Q: What chemical problem does this site on a glycosyltransferase from Actinomycetes pose?

A: Its largely helical surface mixes greasy side chains with polar and charged ones. A binder has to cover the former without stranding the latter away from water. All structures and binding effects here come from computation rather than measurement.

Q: The target sequence is: MRQELPLVLASLSTTDFPGQQQTLQNILDAAAEMPIRLVLTTGPAVDPAALNPPPNAEVHQYIPHRDVLPRCSAVVGHGGHSTTVQALAHGLPMIIIPMHPLLDQPMVGKAVAASGVGVVLPKNASPEKISTTLARILEDSTYAAAAGVIAERLADGRGTARAADAILDRIR

The starting minibinder is: DDEDEDEDEEEDVRPSPKSEAAIDLLVAYLQVVEAYESSDNDGYSDEAFDAAFRAFARAFKRALKQ

Predicted structure:
């Protein structure tokens, strides 16, 4: 079995929010001095050529998350619904960097943090803050353990009761 | 008034009664997302998803106050 550095996926919004390119670059800069591999997706709104990746990072406009997530140790996302469920279904702890204060993203981030599966950072977090946080998530096994609980419950729910009915009961 | 909010979210990684409630609610939310993103017969309408997310957000805010 080959030994490889931890793989991290960073994928933010498909919509271009103010400061998103700078946040992507800060994530790349954070990875530069870490013993990790980083795969970062820009989405359609940010040109990969506008970024300066370090040697240990790959930048793509798009990669099917299914091809990357099974090999990851952590995910940096923005609190979008799709990326969040994909990461947690794979049992991966997260950093959530919300791109817009008035959308669902900050609430998703708070839920991730309160559940012990990740940490929320502000959009303008420095590369040092991102790297320190990512290192903590990778080194402290309680994050991955909590994410594993989430993944297990999601897998069990798919095989038993309809999730929609259970959620609607909680609305009322 | 200044915004004096730095904090405890980085330090609160251990299971606790609030953490377990947060996990239950997070799982419920994620199940709704999976249903919403399913095609056709298993998916939520946009309106139903928005209502479910608002209910989740209210329940989550209440759980944090306790």
């Amino acid at each position: 079995m080959r030994q490889e550095l931890p793989l991290v996926l960073a994928s933010l919004s498909t919509t271009d929010f103010p400061g998103q390119q700078q946040t992507l670059q800060n994530i790349l800069d954070a990875a530069a001095e870490m013993p990790i591999r980083l795969v970062l997706t820009t989405g359609p709104a940010v040109d990969p050529a506008a970024l300066n990746p370090p040697p240990n990072a790959e930048v793509h406009q798009y990669i099917p998350h299914r091809d990357v997530l099974p090999r990851c140790s952590a995910v940096v996302g923005h609190g979008g619904h799709s990326t969040t469920v994909q990461a947690l279904a794979h049992g991966l702890p997260m950093i959530i960097i919300p791109m817009h204060p008035l959308l669902d993203q900050p609430m998703v981030g708070k839920a991730v943090a309160a559940s012990g599966v990740g940490v929320v950072l502000p959009k303008n977090a420095s590369p040092e803050k991102i790297s320190t946080t990512l290192a903590r998530i990778l080194e402290d096994s309680t994050y991955a353990a909590a994410a594993g609980v989430i993944a297990e419950r999601l897998a069990d729910g798919r095989g038993t009761a309809r999730a929609a009915d259970a959620i609607l009961d909680r609305i009322r | 008034d200044d915004e004096d909010e730095d904090e405890d979210e980085e330090e609160d990684v251990r299971p606790s009664p609030k953490s377990e409630a947060a996990i239950d609610l997070l799982v419920a939310y994620l199940q709704v997302v999976e249903a919403y993103e399913s095609s056709d017969n298993d998916g939520y309408s946009d309106e139903a998803f928005d209502a479910a997310f608002r209910a989740f957000a209210r329940a989550f805010k209440r759980a944090l106050k306790q």

How do I tell their residues apart?

A: Positions up to 66 are the binder's, and every higher number mentioned is the target's. Each variant is compared with the reference, the best design so far.

Q: Would E to R at position 37, with F to H at position 60, strengthen the predicted grip?

A: No, it weakens it. In the binder's second helix, R37 keeps glutamate's hydrogen bond to target S82 and adds V85 and Q86. In the third, H60 keeps M107 and A111 but loses K110 and A114. Either mutation could be responsible.

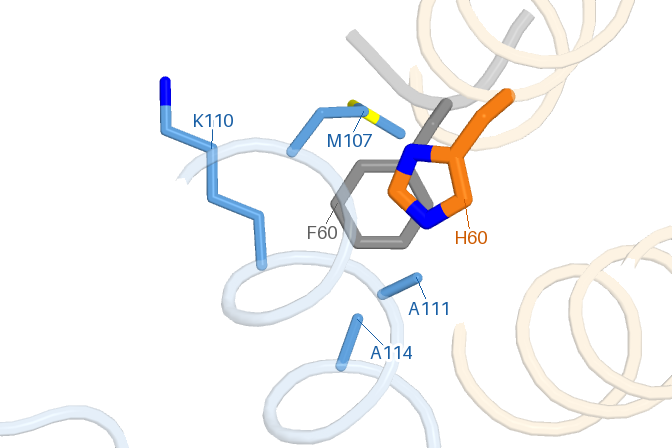
F to H at position 60 near M107, K110, A111 and A114, with the old side chain gray, the new orange and target residues blue. The close-ups each come from a single predicted structure, whose polar contacts are dashed; a bond that most other predictions lack is treated as absent in the text.

Q: Does F to P at position 60 sacrifice predicted binding strength?

A: Yes, heavily, and no reliable binding arrangement emerges. Proline removes the ring lying against target M107 and A111 and, lacking a backbone NH, probably disrupts the helix.

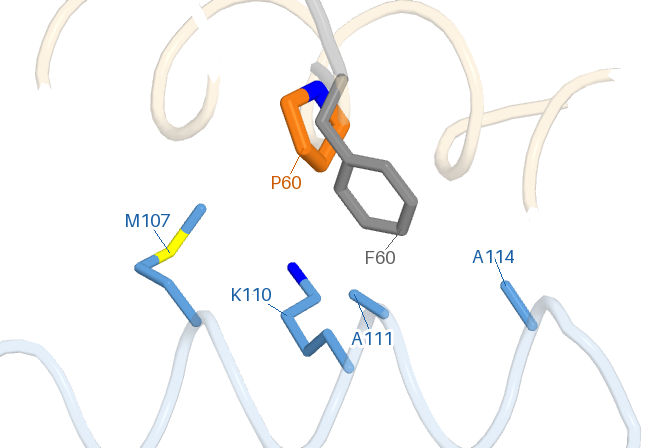
F to P at position 60, with target M107, K110, A111 and A114.

Q: Does F to H at position 60, alone, push predicted affinity up or down?

A: Up, so this becomes the reference. The smaller, more polar ring again keeps only M107 and A111, while binder F56 gains M107. Histidine may suit this edge beside charged K110, though the contacts don't fully explain the gain. The earlier pair's loss now points to R37.

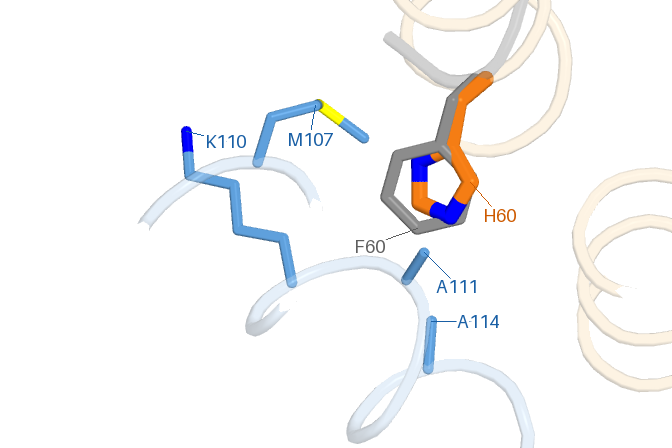
F to H at position 60, with target M107, K110, A111 and A114.

Q: How would binding shift with V to I at position 33?

A: It would likely weaken sharply, with no dependable pose predicted. V33 nestles against target H81 and V85, apparently too tightly to admit another carbon.

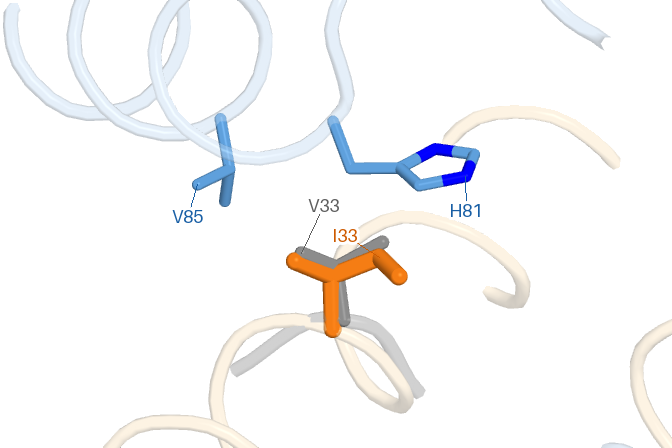
V to I at position 33, with target H81 and V85.

Q: Is Y to L at position 29 predicted to be enhancing, neutral or detrimental?

A: Severely detrimental, leaving the pose uncertain. Y29 hydrogen-bonds to target H81 and rests against both it and V108. Leucine offers neither the hydroxyl nor the flat ring, and either could matter.

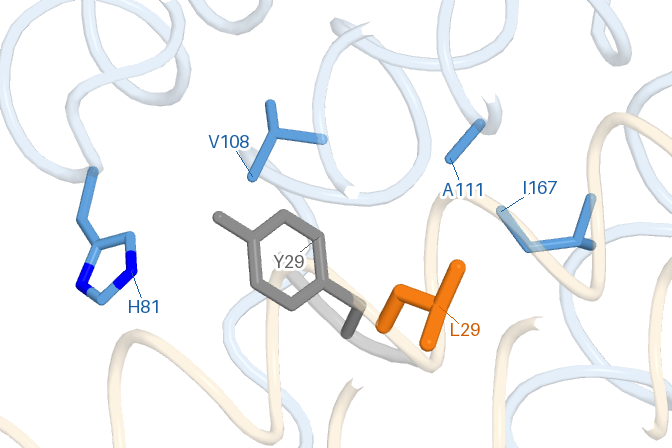
Y to L at position 29, with target H81, V108, A111 and I167.

Q: Would E to I at position 34 tighten the modelled grip?

A: No, it loosens it. Isoleucine still touches target V85 but gives up glutamate's salt bridge to R158. A branched, greasy side chain may fit poorly in these partly polar surroundings.

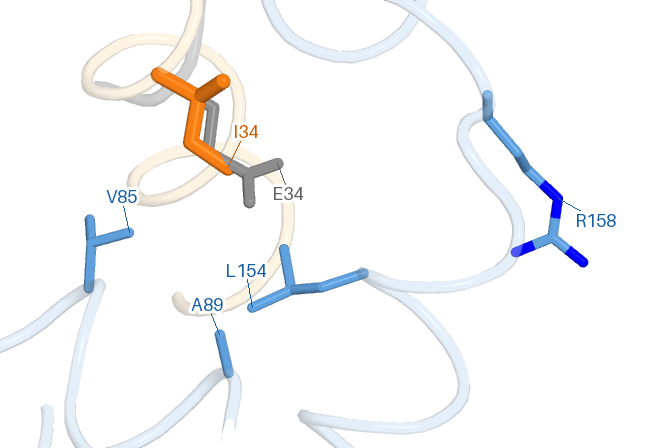
E to I at position 34, with target V85, A89, L154 and R158.

Q: Do V to I at position 33 and F to D at position 53 together cost predicted strength?

A: Yes, a great deal, and no trustworthy pose remains. F53, in the third helix, covers target H81, D104, M107 and V108; aspartate would strip that cover and bring negative charge near D104. But I33 is already damaging alone, so the share due to D53 is unknown.

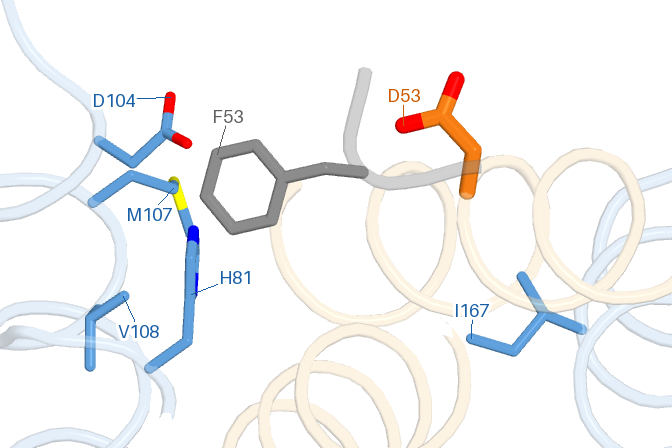
F to D at position 53, overlaid on the earlier design's pose, with target H81, D104, M107, V108 and I167.

Q: In your view, does Q to D at position 31 raise or lower expected affinity?

A: It lowers it substantially. Q31 lies against target A163, whereas the shorter aspartate only grazes L154, R158 and A163. Binder V32 loses A163 too, suggesting that the local packing loosens.

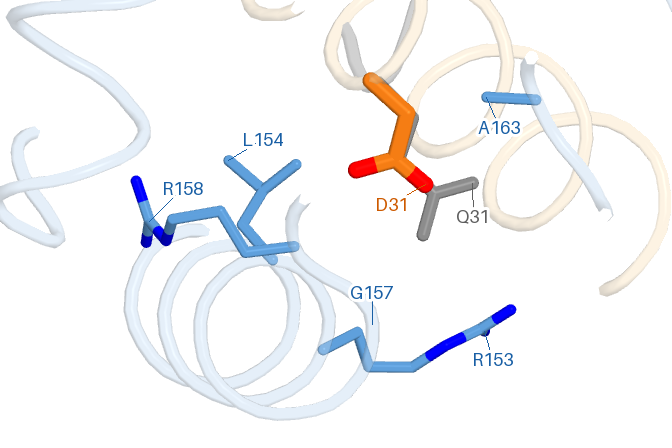
Q to D at position 31, with target R153, L154, G157, R158 and A163.

Q: What happens to predicted binding with S to L at position 39?

A: It weakens greatly. Neither residue makes lasting contact with the target from this binder loop, so the contacts offer no explanation. Leucine might disturb the loop's shape.

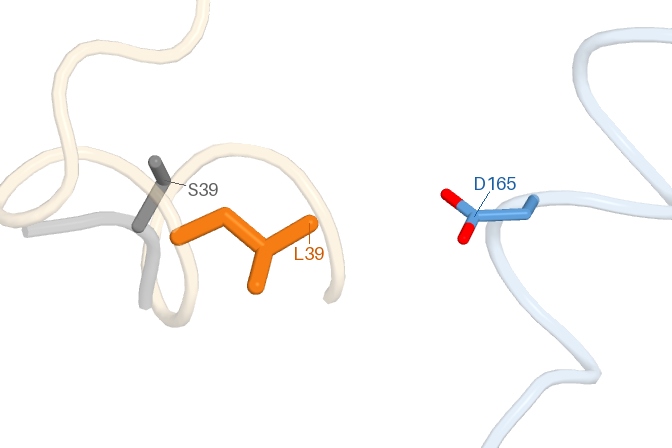
S to L at position 39, with target D165.

Q: How would you classify the predicted effect of E to D at position 37?

A: Strongly detrimental. Aspartate keeps the hydrogen bond to target S82 but loses the packing against it, and binder L26 loses L88. With arginine also appearing unfavorable, glutamate's combination of length and charge seems to matter.

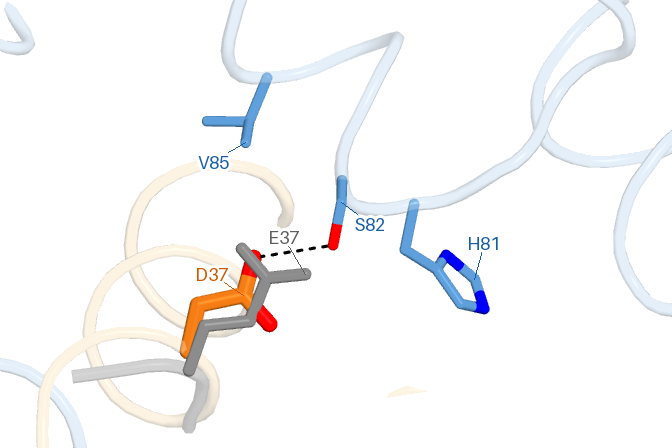
E to D at position 37, with target H81, S82 and V85.

Q: Would S to R at position 19, with V to Q at position 32, strengthen the computed grip?

A: Yes, and both carry forward into the new reference. Early in the second helix, S19 only brushes target A114, while the long arginine hydrogen-bonds to its backbone and lies along S115 and G116. Q32 gives up valine's contacts with A163 and I167. The added reach is a plausible benefit, but neither mutation is tested alone.

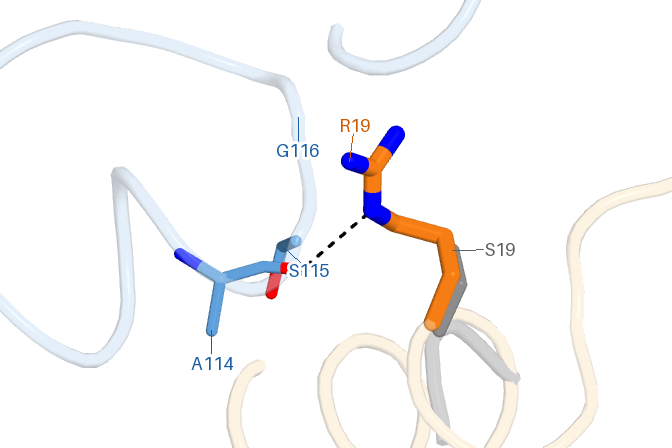
S to R at position 19, with target A114, S115 and G116.

Q: On this reference, do V to I at position 33 and F to D at position 53 sacrifice predicted strength?

A: Yes, drastically, again without a credible pose. Both positions border target H81, and the updated binder evidently cannot offset the likely crowding and the missing ring.

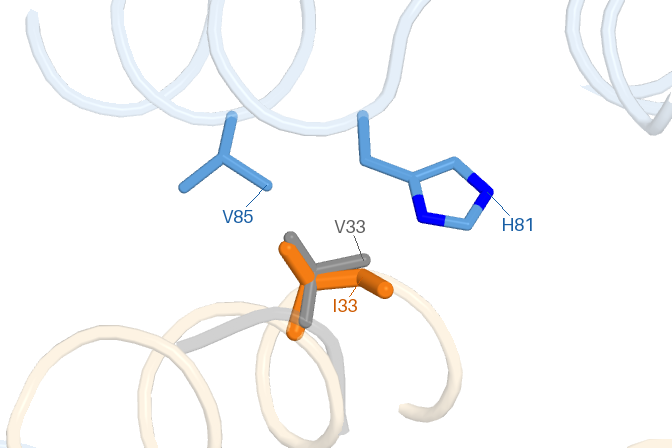
V to I at position 33, with target H81 and V85.

Q: Does Q to D at position 31 now move predicted affinity up or down?

A: Neither direction, it seems. Q31 now only skims target R153 and L154, and aspartate skims L154. With the A163 contact already gone, there is presumably little to lose. A mutation's cost depends on its surroundings.

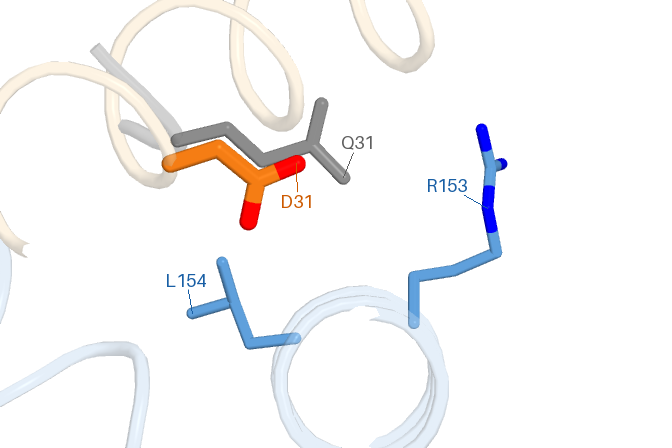
Q to D at position 31, with target R153 and L154.

Q: How would binding respond to Y to L at position 29 plus L to M at position 30?

A: It is predicted to weaken severely, with no settled pose. L30 fills a mostly greasy patch of target T84, V85, L88 and L154, which flexible methionine might fit less snugly. Losing Y29's hold on H81 could account for everything, though, given its earlier effect alone.

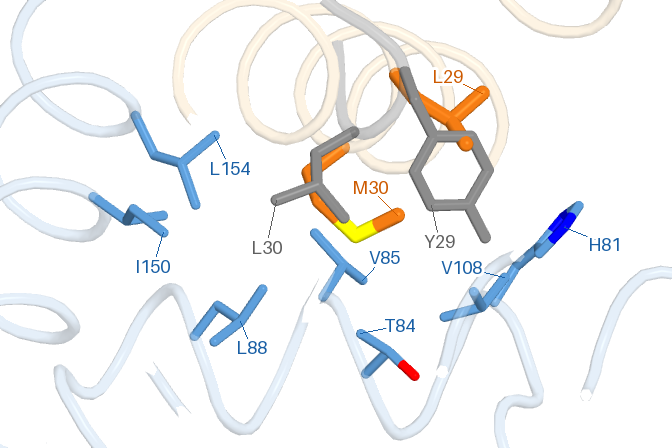
Y to L at position 29 and L to M at position 30, with target H81, T84, V85, L88, V108, I150 and L154.

Q: Are D to N at position 24 and Q to D at position 31 jointly enhancing, neutral or detrimental?

A: Neutral, by prediction. The salt bridge from D24 to target R153 becomes a hydrogen bond, and binder E20 picks up a salt bridge to that arginine, perhaps compensating. D31 stays marginal.

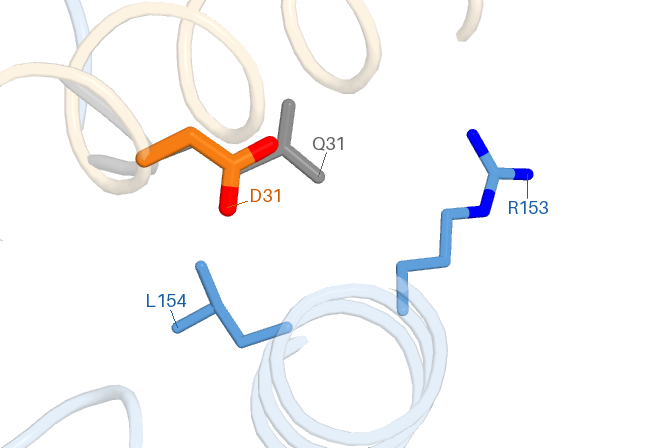
Q to D at position 31, with target R153 and L154.

Q: Would I to T at position 23 improve the predicted grip?

A: No, binding stays roughly where it is. Isoleucine sits against target S115 and I150, while the smaller, polar threonine hardly reaches them or R153. That packing appears to contribute little.

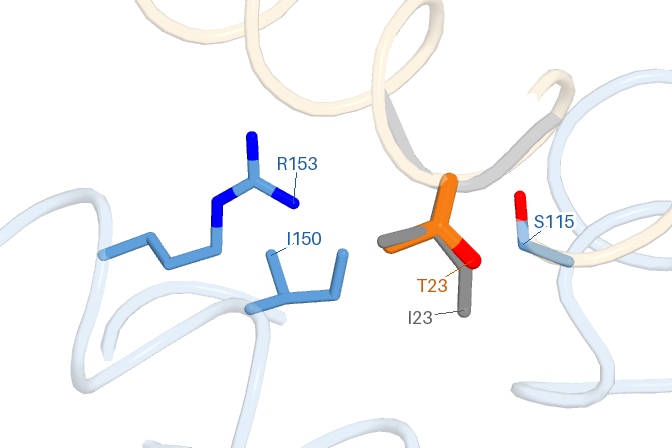
I to T at position 23, with target S115, I150 and R153.

Q: Does Q to D at position 31, with F to L at position 49, give up modelled strength?

A: Yes. D31 alone is neutral on this reference, which implicates L49 in the third helix. Leucine still meets target H81, but binder F53 loses V108 and binder D50 approaches the like-charged D104. The aromatic ring may help seat this helix.

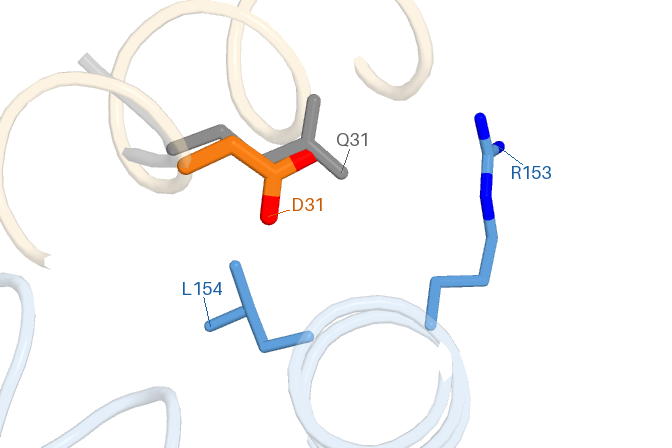
Q to D at position 31, with target R153 and L154.

Q: Which way does E to K at position 34 push expected affinity?

A: Neither, apparently. Lysine loses the salt bridge to target R158 but keeps V85 and hydrogen-bonds to the backbone of L154. Set beside isoleucine's result on the earlier reference, this suggests that a long side chain with a polar tip matters more than its charge.

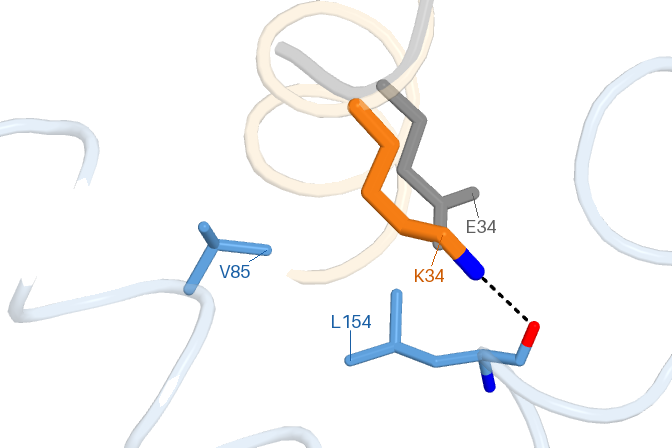
E to K at position 34, with the old binder overlaid on the new pose, beside target V85 and L154.

Q: Which design comes out best overall?

A: The one carrying S to R at position 19, V to Q at position 32 and F to H at position 60. It is predicted to bind far better than the start, with a confidently modelled interface.

Its sequence is: DDEDEDEDEEEDVRPSPKREAAIDLLVAYLQQVEAYESSDNDGYSDEAFDAAFRAFARAHKRALKQ

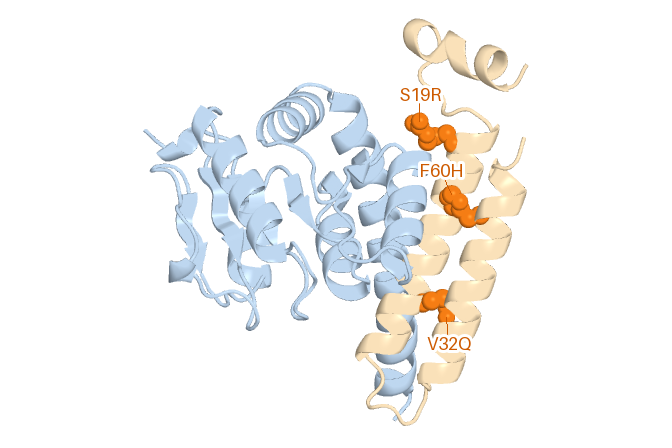
The final complex, with the target pale blue, the binder pale orange and side chains differing from the start as orange spheres.

Q: What does this target want from a binder?

A: The predictions favor a close-fitting core around target H81, V85 and V108: tyrosine at binder position 29, a compact valine at 33 and phenylalanine at 49. L30 and F53 also cover much of this surface, though neither is changed alone.

Around that core they favor polar side chains of suitable reach: glutamate at 37 for S82, glutamate or lysine at 34, histidine at 60 against M107 and A111, and arginine at 19 paired with glutamine at 32. Positions 23 and 24 look more forgiving, as does 31 once it no longer leans on A163.

They disfavor extra bulk at 33, leucine at 29 or 39 and probably 49, isoleucine at 34, aspartate and probably arginine at 37, and proline at 60.